# Nanobody design against a Cuniculiplasma tetraphosphatase

The target is bis(5'-nucleosyl)-tetraphosphatase [asymmetrical] from Cuniculiplasma.

Target sequence: MVHESSSGIVIFRRMNEIQFLFLMKKDGNLDFPKGHIEKGENKTDAALRETLEETGIECKIIPGFEEKTDYYFYYDKNNIHKDLTLFLGEVEKNVKVKTSDEHEAYVWLNYDESLKFLKFDNQKNIITKAYNFIKEKLYVENN

Starting nanobody, numbered sequentially: QVQLQESGGGLVQAGGSLRLSCAASGNVSSLKVMGWYRQAPGKEREFVAAISDDGNTIYADSVKGRFTISRDNAKNTVYLQMNSLKPEDTAVYYCASLWNSYWGQGTQVTVSS

This is the structural model for those sequences.
């Protein structure tokens, strides 16, 4: 069993509704901006670095949201256990997204769309928690 | 197994329209999210549009407002209506089952200026 750790940021913006940013892989699956935590790097630094690398976005992590999930997959004759920590970040509605990979697309999805287009239940759970956090905590704080 | 077959490609003048079809056969009950990708000569394959089994849609920015994806679940067929075509839309268009990673063989779309 190989164990890998990653971190990333659930990025959202406020349009007529809350919209989340996803990266679309060549295989069509949607995912959060995230990547491997390197030696000597803490989770928040890794999340910020990977977000900048994958999306060109510089954002600040909003305190109070930190969601963990894990999953398993088989690769190159190994069972791999991966844990993922996701933080939350808000960006301006006019933010420019610049993917680091020429074949990787991005999409902005509202809450209902996120639940319909995300493949994995752990991703849907994270989006539900992020949406609830935004509605309950940030609207009060942003008055 | 699922098999995906595209049709409807061809040569069209800039500003024109084409409608692509993607017929699915086999174990089609597993097909939740369907979509279209395209690949121009010398370029990487890029996302065009996707549709969920209940009709929700997403589009790449480059085609939004010009292309419409739709789905007939009774016929297990996905459509891509392409309007206001540009030479930059010239590519091989692939139908895909996004969650299951099934791919069609592609249909050529050529837009002349």
């Amino acid at each position: 069993m190989v164990h890998e750790s990653s971190s990333g940021i659930v990025i959202f913006r406020r349009m007529n509704e809350i919209q989340f940013l996803f990266l679309m892989k060549k295989d069509g699956n949607l995912d959060f901006p995230k990547g491997h935590i390197e030696k000597g790097e803490n989770k928040t630094d890794a999340a910020l670095r990977e977000t900048l690398e994958e999306t060109g976005i510089e954002c600040k992590i909003i305190p109070g949201f930190e969601e963990k999930t894990d999953y398993y997959f088989y690769y190159d004759k190994n069972n791999i256990h991966k844990d993922l920590t996701l933080f939350l970040g808000e960006v301006e509605k006019n933010v420019k997204v610049k993917t680091s990979d020429e074949h990787e697309a991005y999409v902005w999805l509202n809450y209902d769309e996120s639940l319909k287009f995300l493949k994995f239940d752990n991703q849907k759970n994270i989006i539900t928690k992020a949406y609830n956090f935004i509605k309950e905590k940030l609207y009060v704080e942003n008055n | 197994q699922v098999q995906l077959q595209e049709s409807g490609g061809g040569l069209v003048q800039a500003g024109g329209s084409l409608r692509l079809s993607c017929a699915a056969s086999g174990n089609v009950s597993s097909l939740k999210v369907m979509g279209w990708y395209r690949q121009a000569p010398g370029k990487e394959r890029e996302f065009v549009a996707a549709i969920s089994d209940d009709g929700n849609t997403i589009y790449a920015d480059s085609v939004k407002g010009r292309f419409t994806i739709s789905r007939d679940n009774a016929k297990n067929t996905v459509y891509l209506q392409m309007n206001s075509l540009k030479p930059e839309d010239t590519a091989v268009y692939y139908c895909a089952s996004l969650w299951n990673s099934y791919w069609g063989q592609g249909t050529q779309v050529t837009v002349s200026s």

All structures and outcomes here come from computational prediction of the interface, not from measurement.

## V33E + L98T

Predicted binding under V33E + L98T is impaired. In the starting nanobody, V33 in CDR1 rests against target F117, and L98 in CDR3 grazes target D27, G28 and N29. The candidate has no reliable pose. A charge beside F117 may be costly, but the two changes cannot be separated.

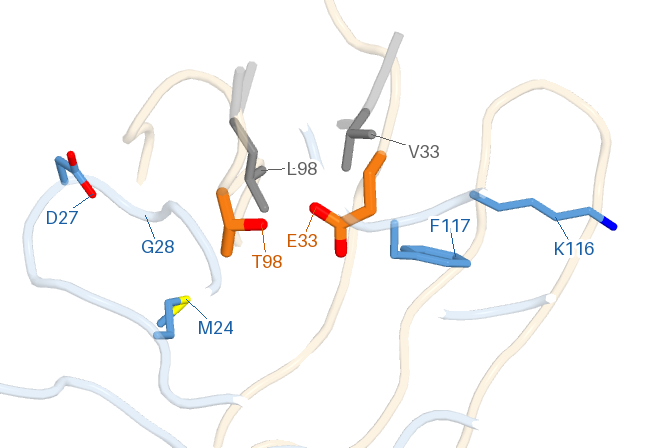
V33E and L98T near target M24, D27, G28 and F117, with old side chains gray, new ones orange and target residues blue. In every panel, a dashed line is a polar contact in that particular model; the description keeps to bonds found in a majority of the models.

## W99F

W99F weakens modelled binding. W99 in CDR3 hydrogen-bonds to the backbone of target F117 and lies against L118 and K119. Phenylalanine is smaller and lacks the indole NH donor, which may explain why no dependable pose emerges.

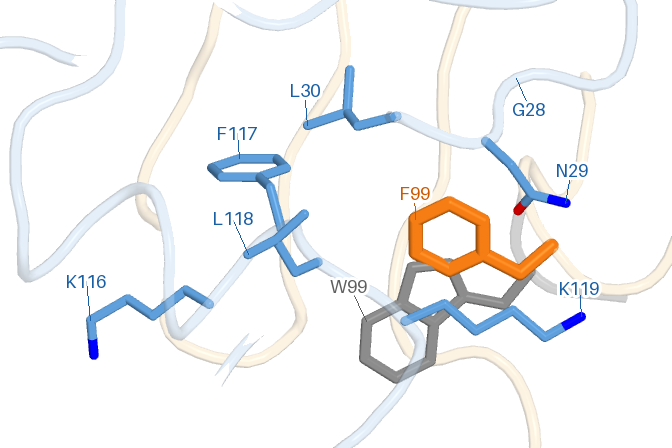
W99F laid onto the earlier pose, near target F117, L118 and K119.

## N56Y + W99Q

The N56Y + W99Q candidate reduces expected binding, and its placement is uncertain. N56 in CDR2 originally contacts target K116 and F117. Glutamine at 99 can donate a hydrogen bond but lacks tryptophan's broad face, a plausible cost, although N56Y may contribute.

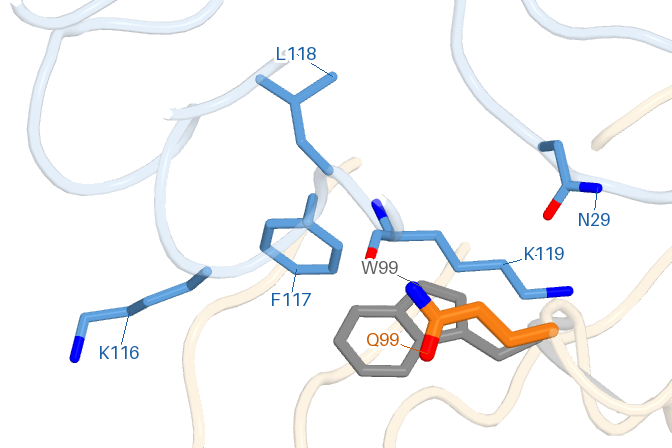
W99Q laid onto the earlier pose, near target F117, L118 and K119.

## N56W

N56W appears favorable to predicted binding. The tryptophan keeps the contacts with target K116 and F117 and reaches D112, while binder W99 now also packs against F117. A less polar side chain may suit this patch of aromatic ring and lysine stem. This becomes the best design so far.

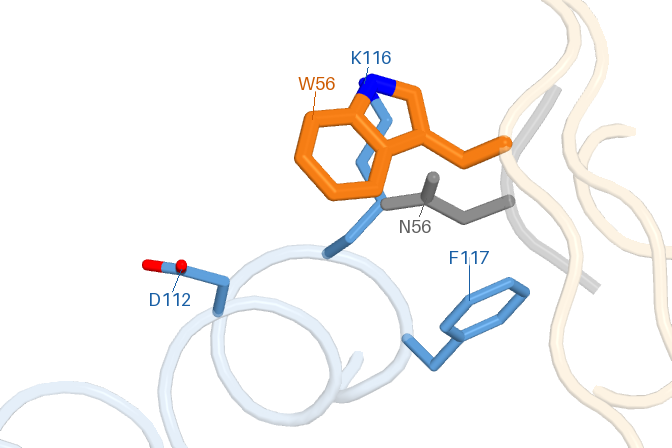
N56W beside target D112, K116 and F117.

## V28T + W56S

Computed binding under V28T + W56S is impaired. Binder position 28 in CDR1 has no consistent target contact with either residue. The nanobody adopts a different pose, with S56 against target A105 and Y106 and hydrogen-bonded to the Y106 backbone. A small polar residue may hold the original patch poorly, though V28T could act indirectly.

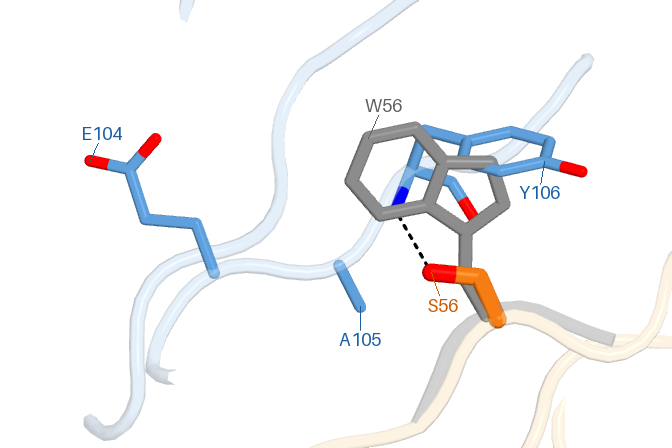
W56S near target E104, A105 and Y106, with the old binder laid onto the new pose.

## W99F with W56 in place

W99F greatly weakens predicted binding. The change removes an indole that packs against target F117, L118 and K119 and bonds to the F117 backbone. Again the model finds no reliable pose, so W56 apparently cannot compensate.

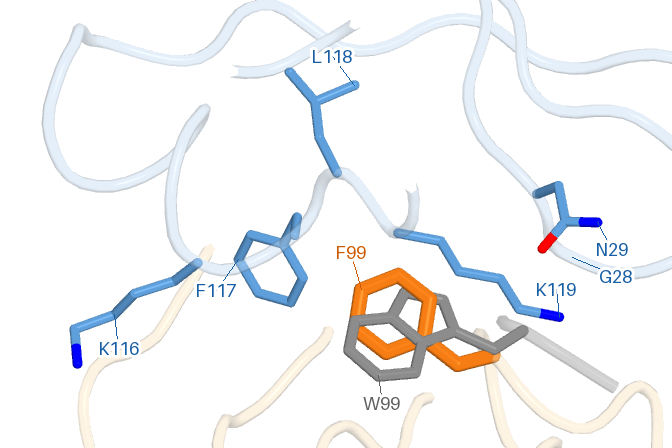
W99F near target F117, L118 and K119.

## W99Q + S101Y

The W99Q + S101Y candidate sharply reduces modelled binding and has no trustworthy pose. S101 in CDR3 only brushes target D27, whereas W99 supplies both packing and a hydrogen bond. Losing the tryptophan is the likelier cause, but the tyrosine's effect is not isolated.

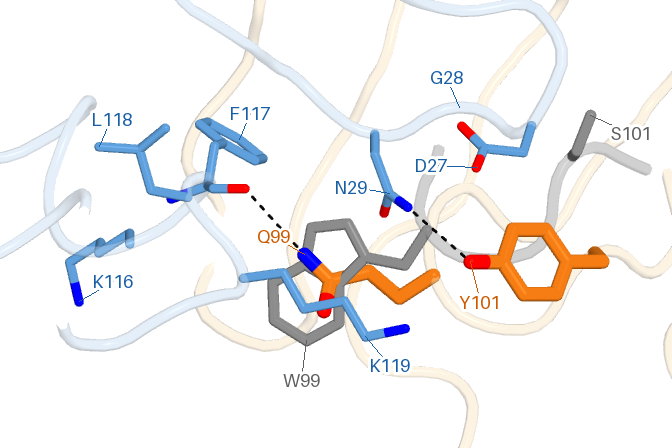
W99Q and S101Y near target D27, G28, F117 and K119.

## W56A

W56A seems essentially inconsequential for predicted binding. Alanine only grazes target K116 and F117, and binder W99 loses its packing against L118. The contacts do not explain this tolerance, which suggests that bulk at 56 is dispensable. The best design so far keeps W56.

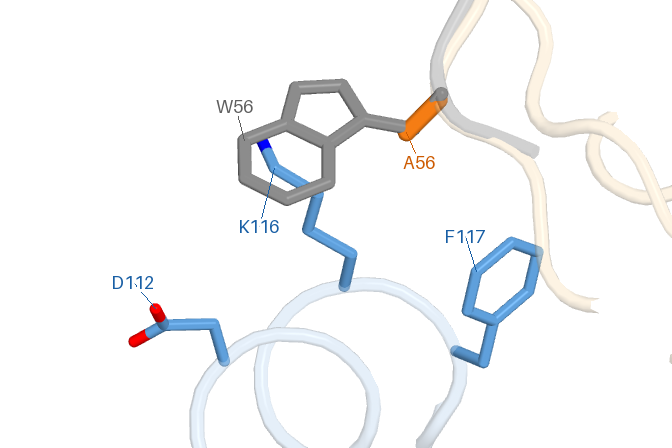
W56A near target D112, K116 and F117.

## L98F

Expected binding under L98F is preserved. Like leucine, phenylalanine lightly touches target D27 and G28, and it adds a glancing contact with M24. The larger hydrophobic group seems to fit without gaining much grip, and the change is not kept at this point.

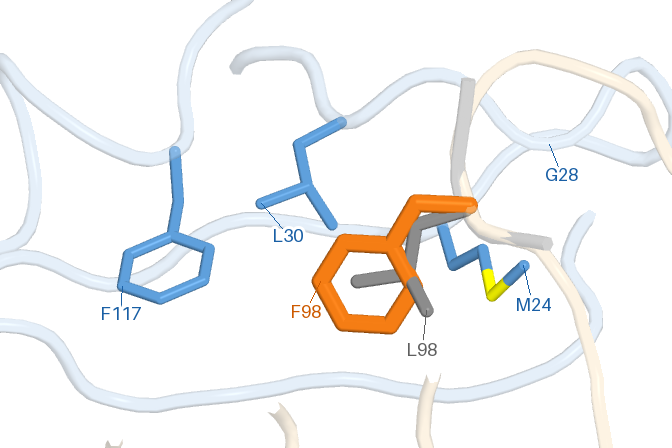
L98F near target M24, G28, L30 and F117.

## S52P

S52P severely weakens computed binding, leaving the pose unresolved. S52 in CDR2 makes only slight contact with target F117. Proline removes a backbone NH and restricts the chain, so the cost probably lies in loop shape.

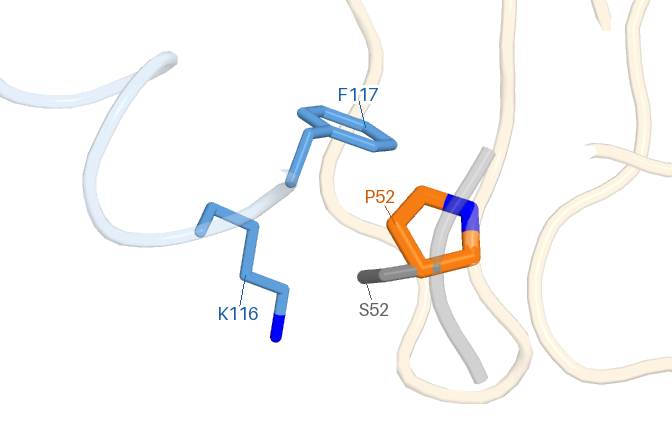
S52P near target K116 and F117.

## A50L + W56L

The A50L + W56L candidate does essentially nothing to predicted binding. In CDR2, L50 packs against target F117, which alanine only skims. L56 retains target K116 and F117 and trades D112 for E113. This patch seems to accept aliphatic side chains, but neither change is carried forward.

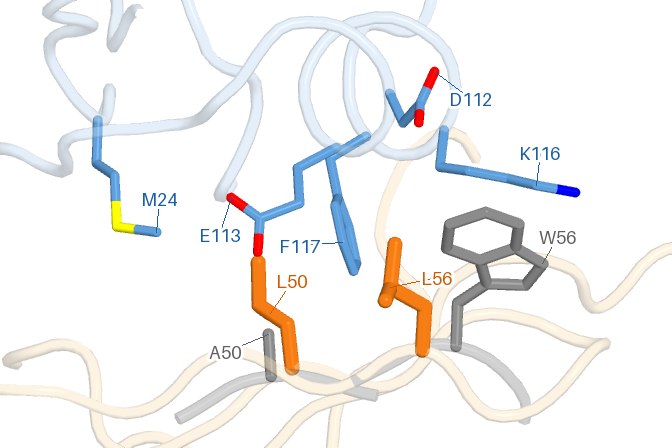
A50L and W56L near target D112, E113, K116 and F117.

## L98P

L98P appears highly unfavorable to modelled binding, and no convincing pose remains. The leucine's contacts with target D27 and G28 are marginal, so proline more likely does harm by distorting the backbone next to binder W99.

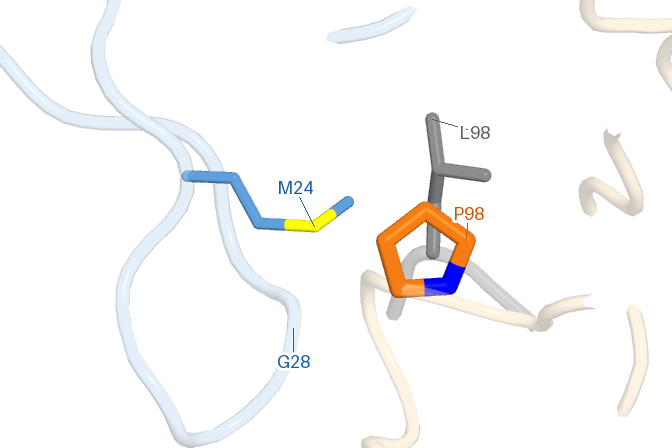
L98P laid onto the earlier pose, near target M24 and G28.

## L98F + S101R

Predicted binding under L98F + S101R is greatly improved. Where serine only brushes target D27, R101 lies along D27 and G28 and forms a salt bridge with E104. F98 packs against target M24. Binder W99 gains a backbone-to-backbone hydrogen bond with target G28, while losing its L118 contact.

A long, positive side chain suits this acidic area. Since L98F alone makes little difference, arginine probably drives the gain, perhaps with help from F98. Both changes join W56 in the best design so far.

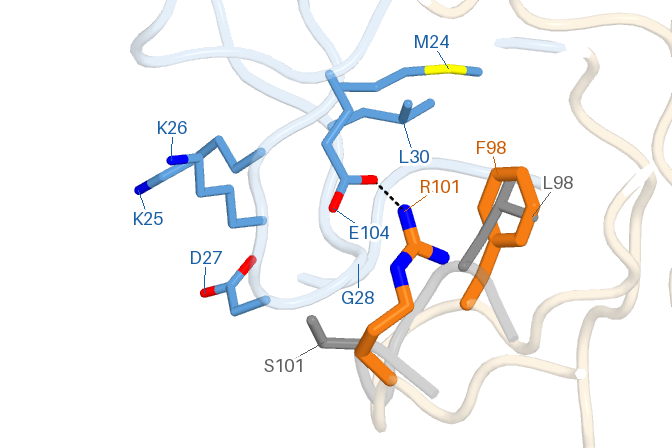
L98F and S101R near target M24, D27, G28 and E104.

## A50W + T57Y

A50W + T57Y strongly weakens expected binding, and the candidate has no dependable pose. Both original CDR2 residues sit at the fringe of target F117, with T57 also near E113. Two large rings may crowd the area, though either change could be responsible.

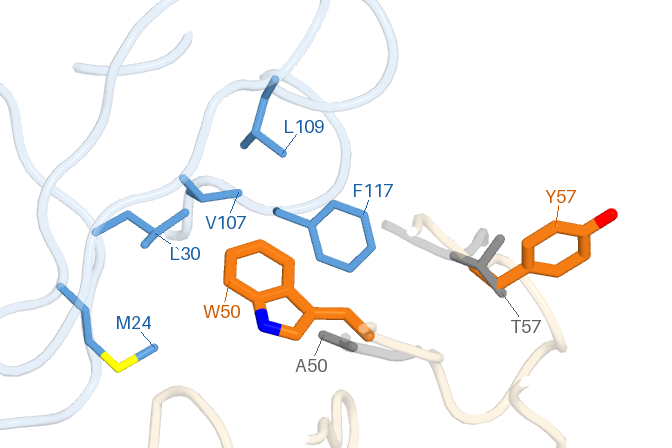
A50W and T57Y near target M24, V107, L109 and F117.

## W56A + W99F

The W56A + W99F candidate greatly reduces computed binding. A56 still packs against target K116 and F117, but not D112. F99 keeps only target K119, losing the F117 packing and the hydrogen bonds to F117 and G28. Binder R101 also loses its G28 contact and E104 salt bridge. Given the earlier single changes, W99F is the likely cause.

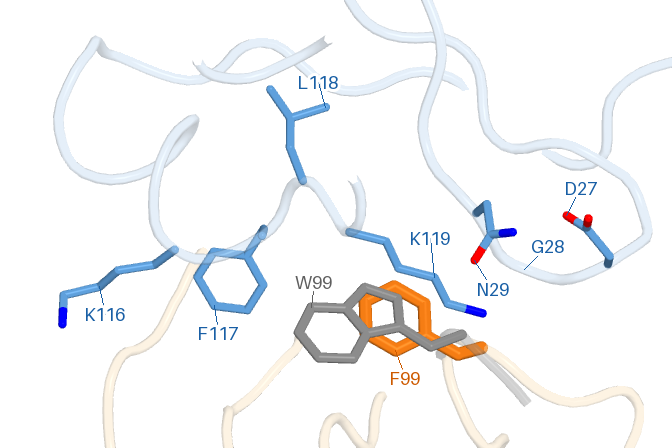
W99F near target G28, F117 and K119.

## N100G

N100G appears very unfavorable to predicted binding. N100 in CDR3 only grazes target D27 and K119, and glycine grazes D27 and G28. The losses fall on its neighbors: W99 no longer bonds to target G28, and R101 loses its G28 packing and E104 salt bridge. Glycine's flexibility may loosen the loop that positions them.

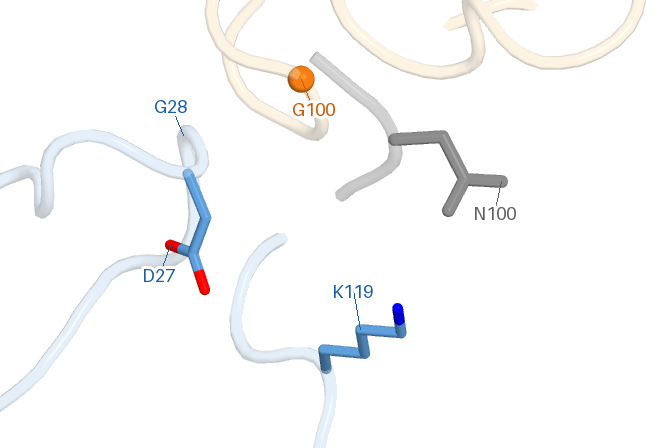
N100G near target D27, G28 and K119.

## The resulting design

The best design overall is N56W + L98F + S101R, with a confidently modelled interface and far better predicted binding than the start.

Final sequence: QVQLQESGGGLVQAGGSLRLSCAASGNVSSLKVMGWYRQAPGKEREFVAAISDDGWTIYADSVKGRFTISRDNAKNTVYLQMNSLKPEDTAVYYCASFWNRYWGQGTQVTVSS

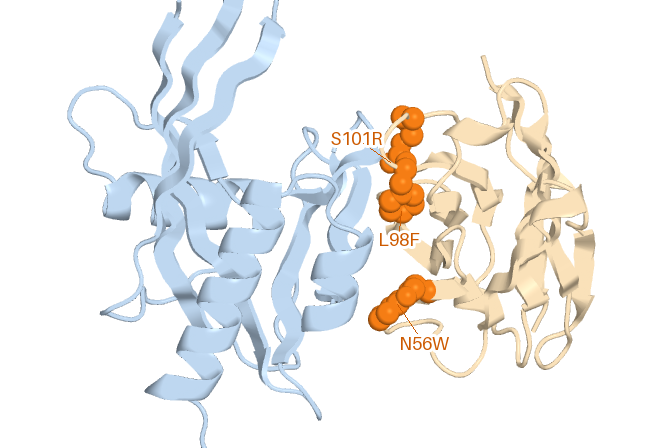
The final complex, with the target pale blue, the binder pale orange and the changed side chains as orange spheres.

## What this target wants from a binder

The predictions favor tryptophan at binder position 99, where it packs against target F117 and K119 and hydrogen-bonds to the F117 and G28 backbones. They also favor arginine at 101, reaching target E104, together with phenylalanine at 98 against M24.

Around target F117, binder V33, W56 and I58 provide nonpolar packing. Position 56 is flexible about size, accepting alanine, or leucine alongside L50. In the framework, Y37 and F47 cover target M24. Binder D54 and D61 form salt bridges with target K116 and R13, although these four residues are never varied.

The predictions argue against replacing W99 with phenylalanine or glutamine, against proline at 52 or 98, and against glycine at 100. The pairs V33E + L98T, V28T + W56S and A50W + T57Y also fare poorly. Residues that hardly contact the target can still matter, probably by holding the loops in shape.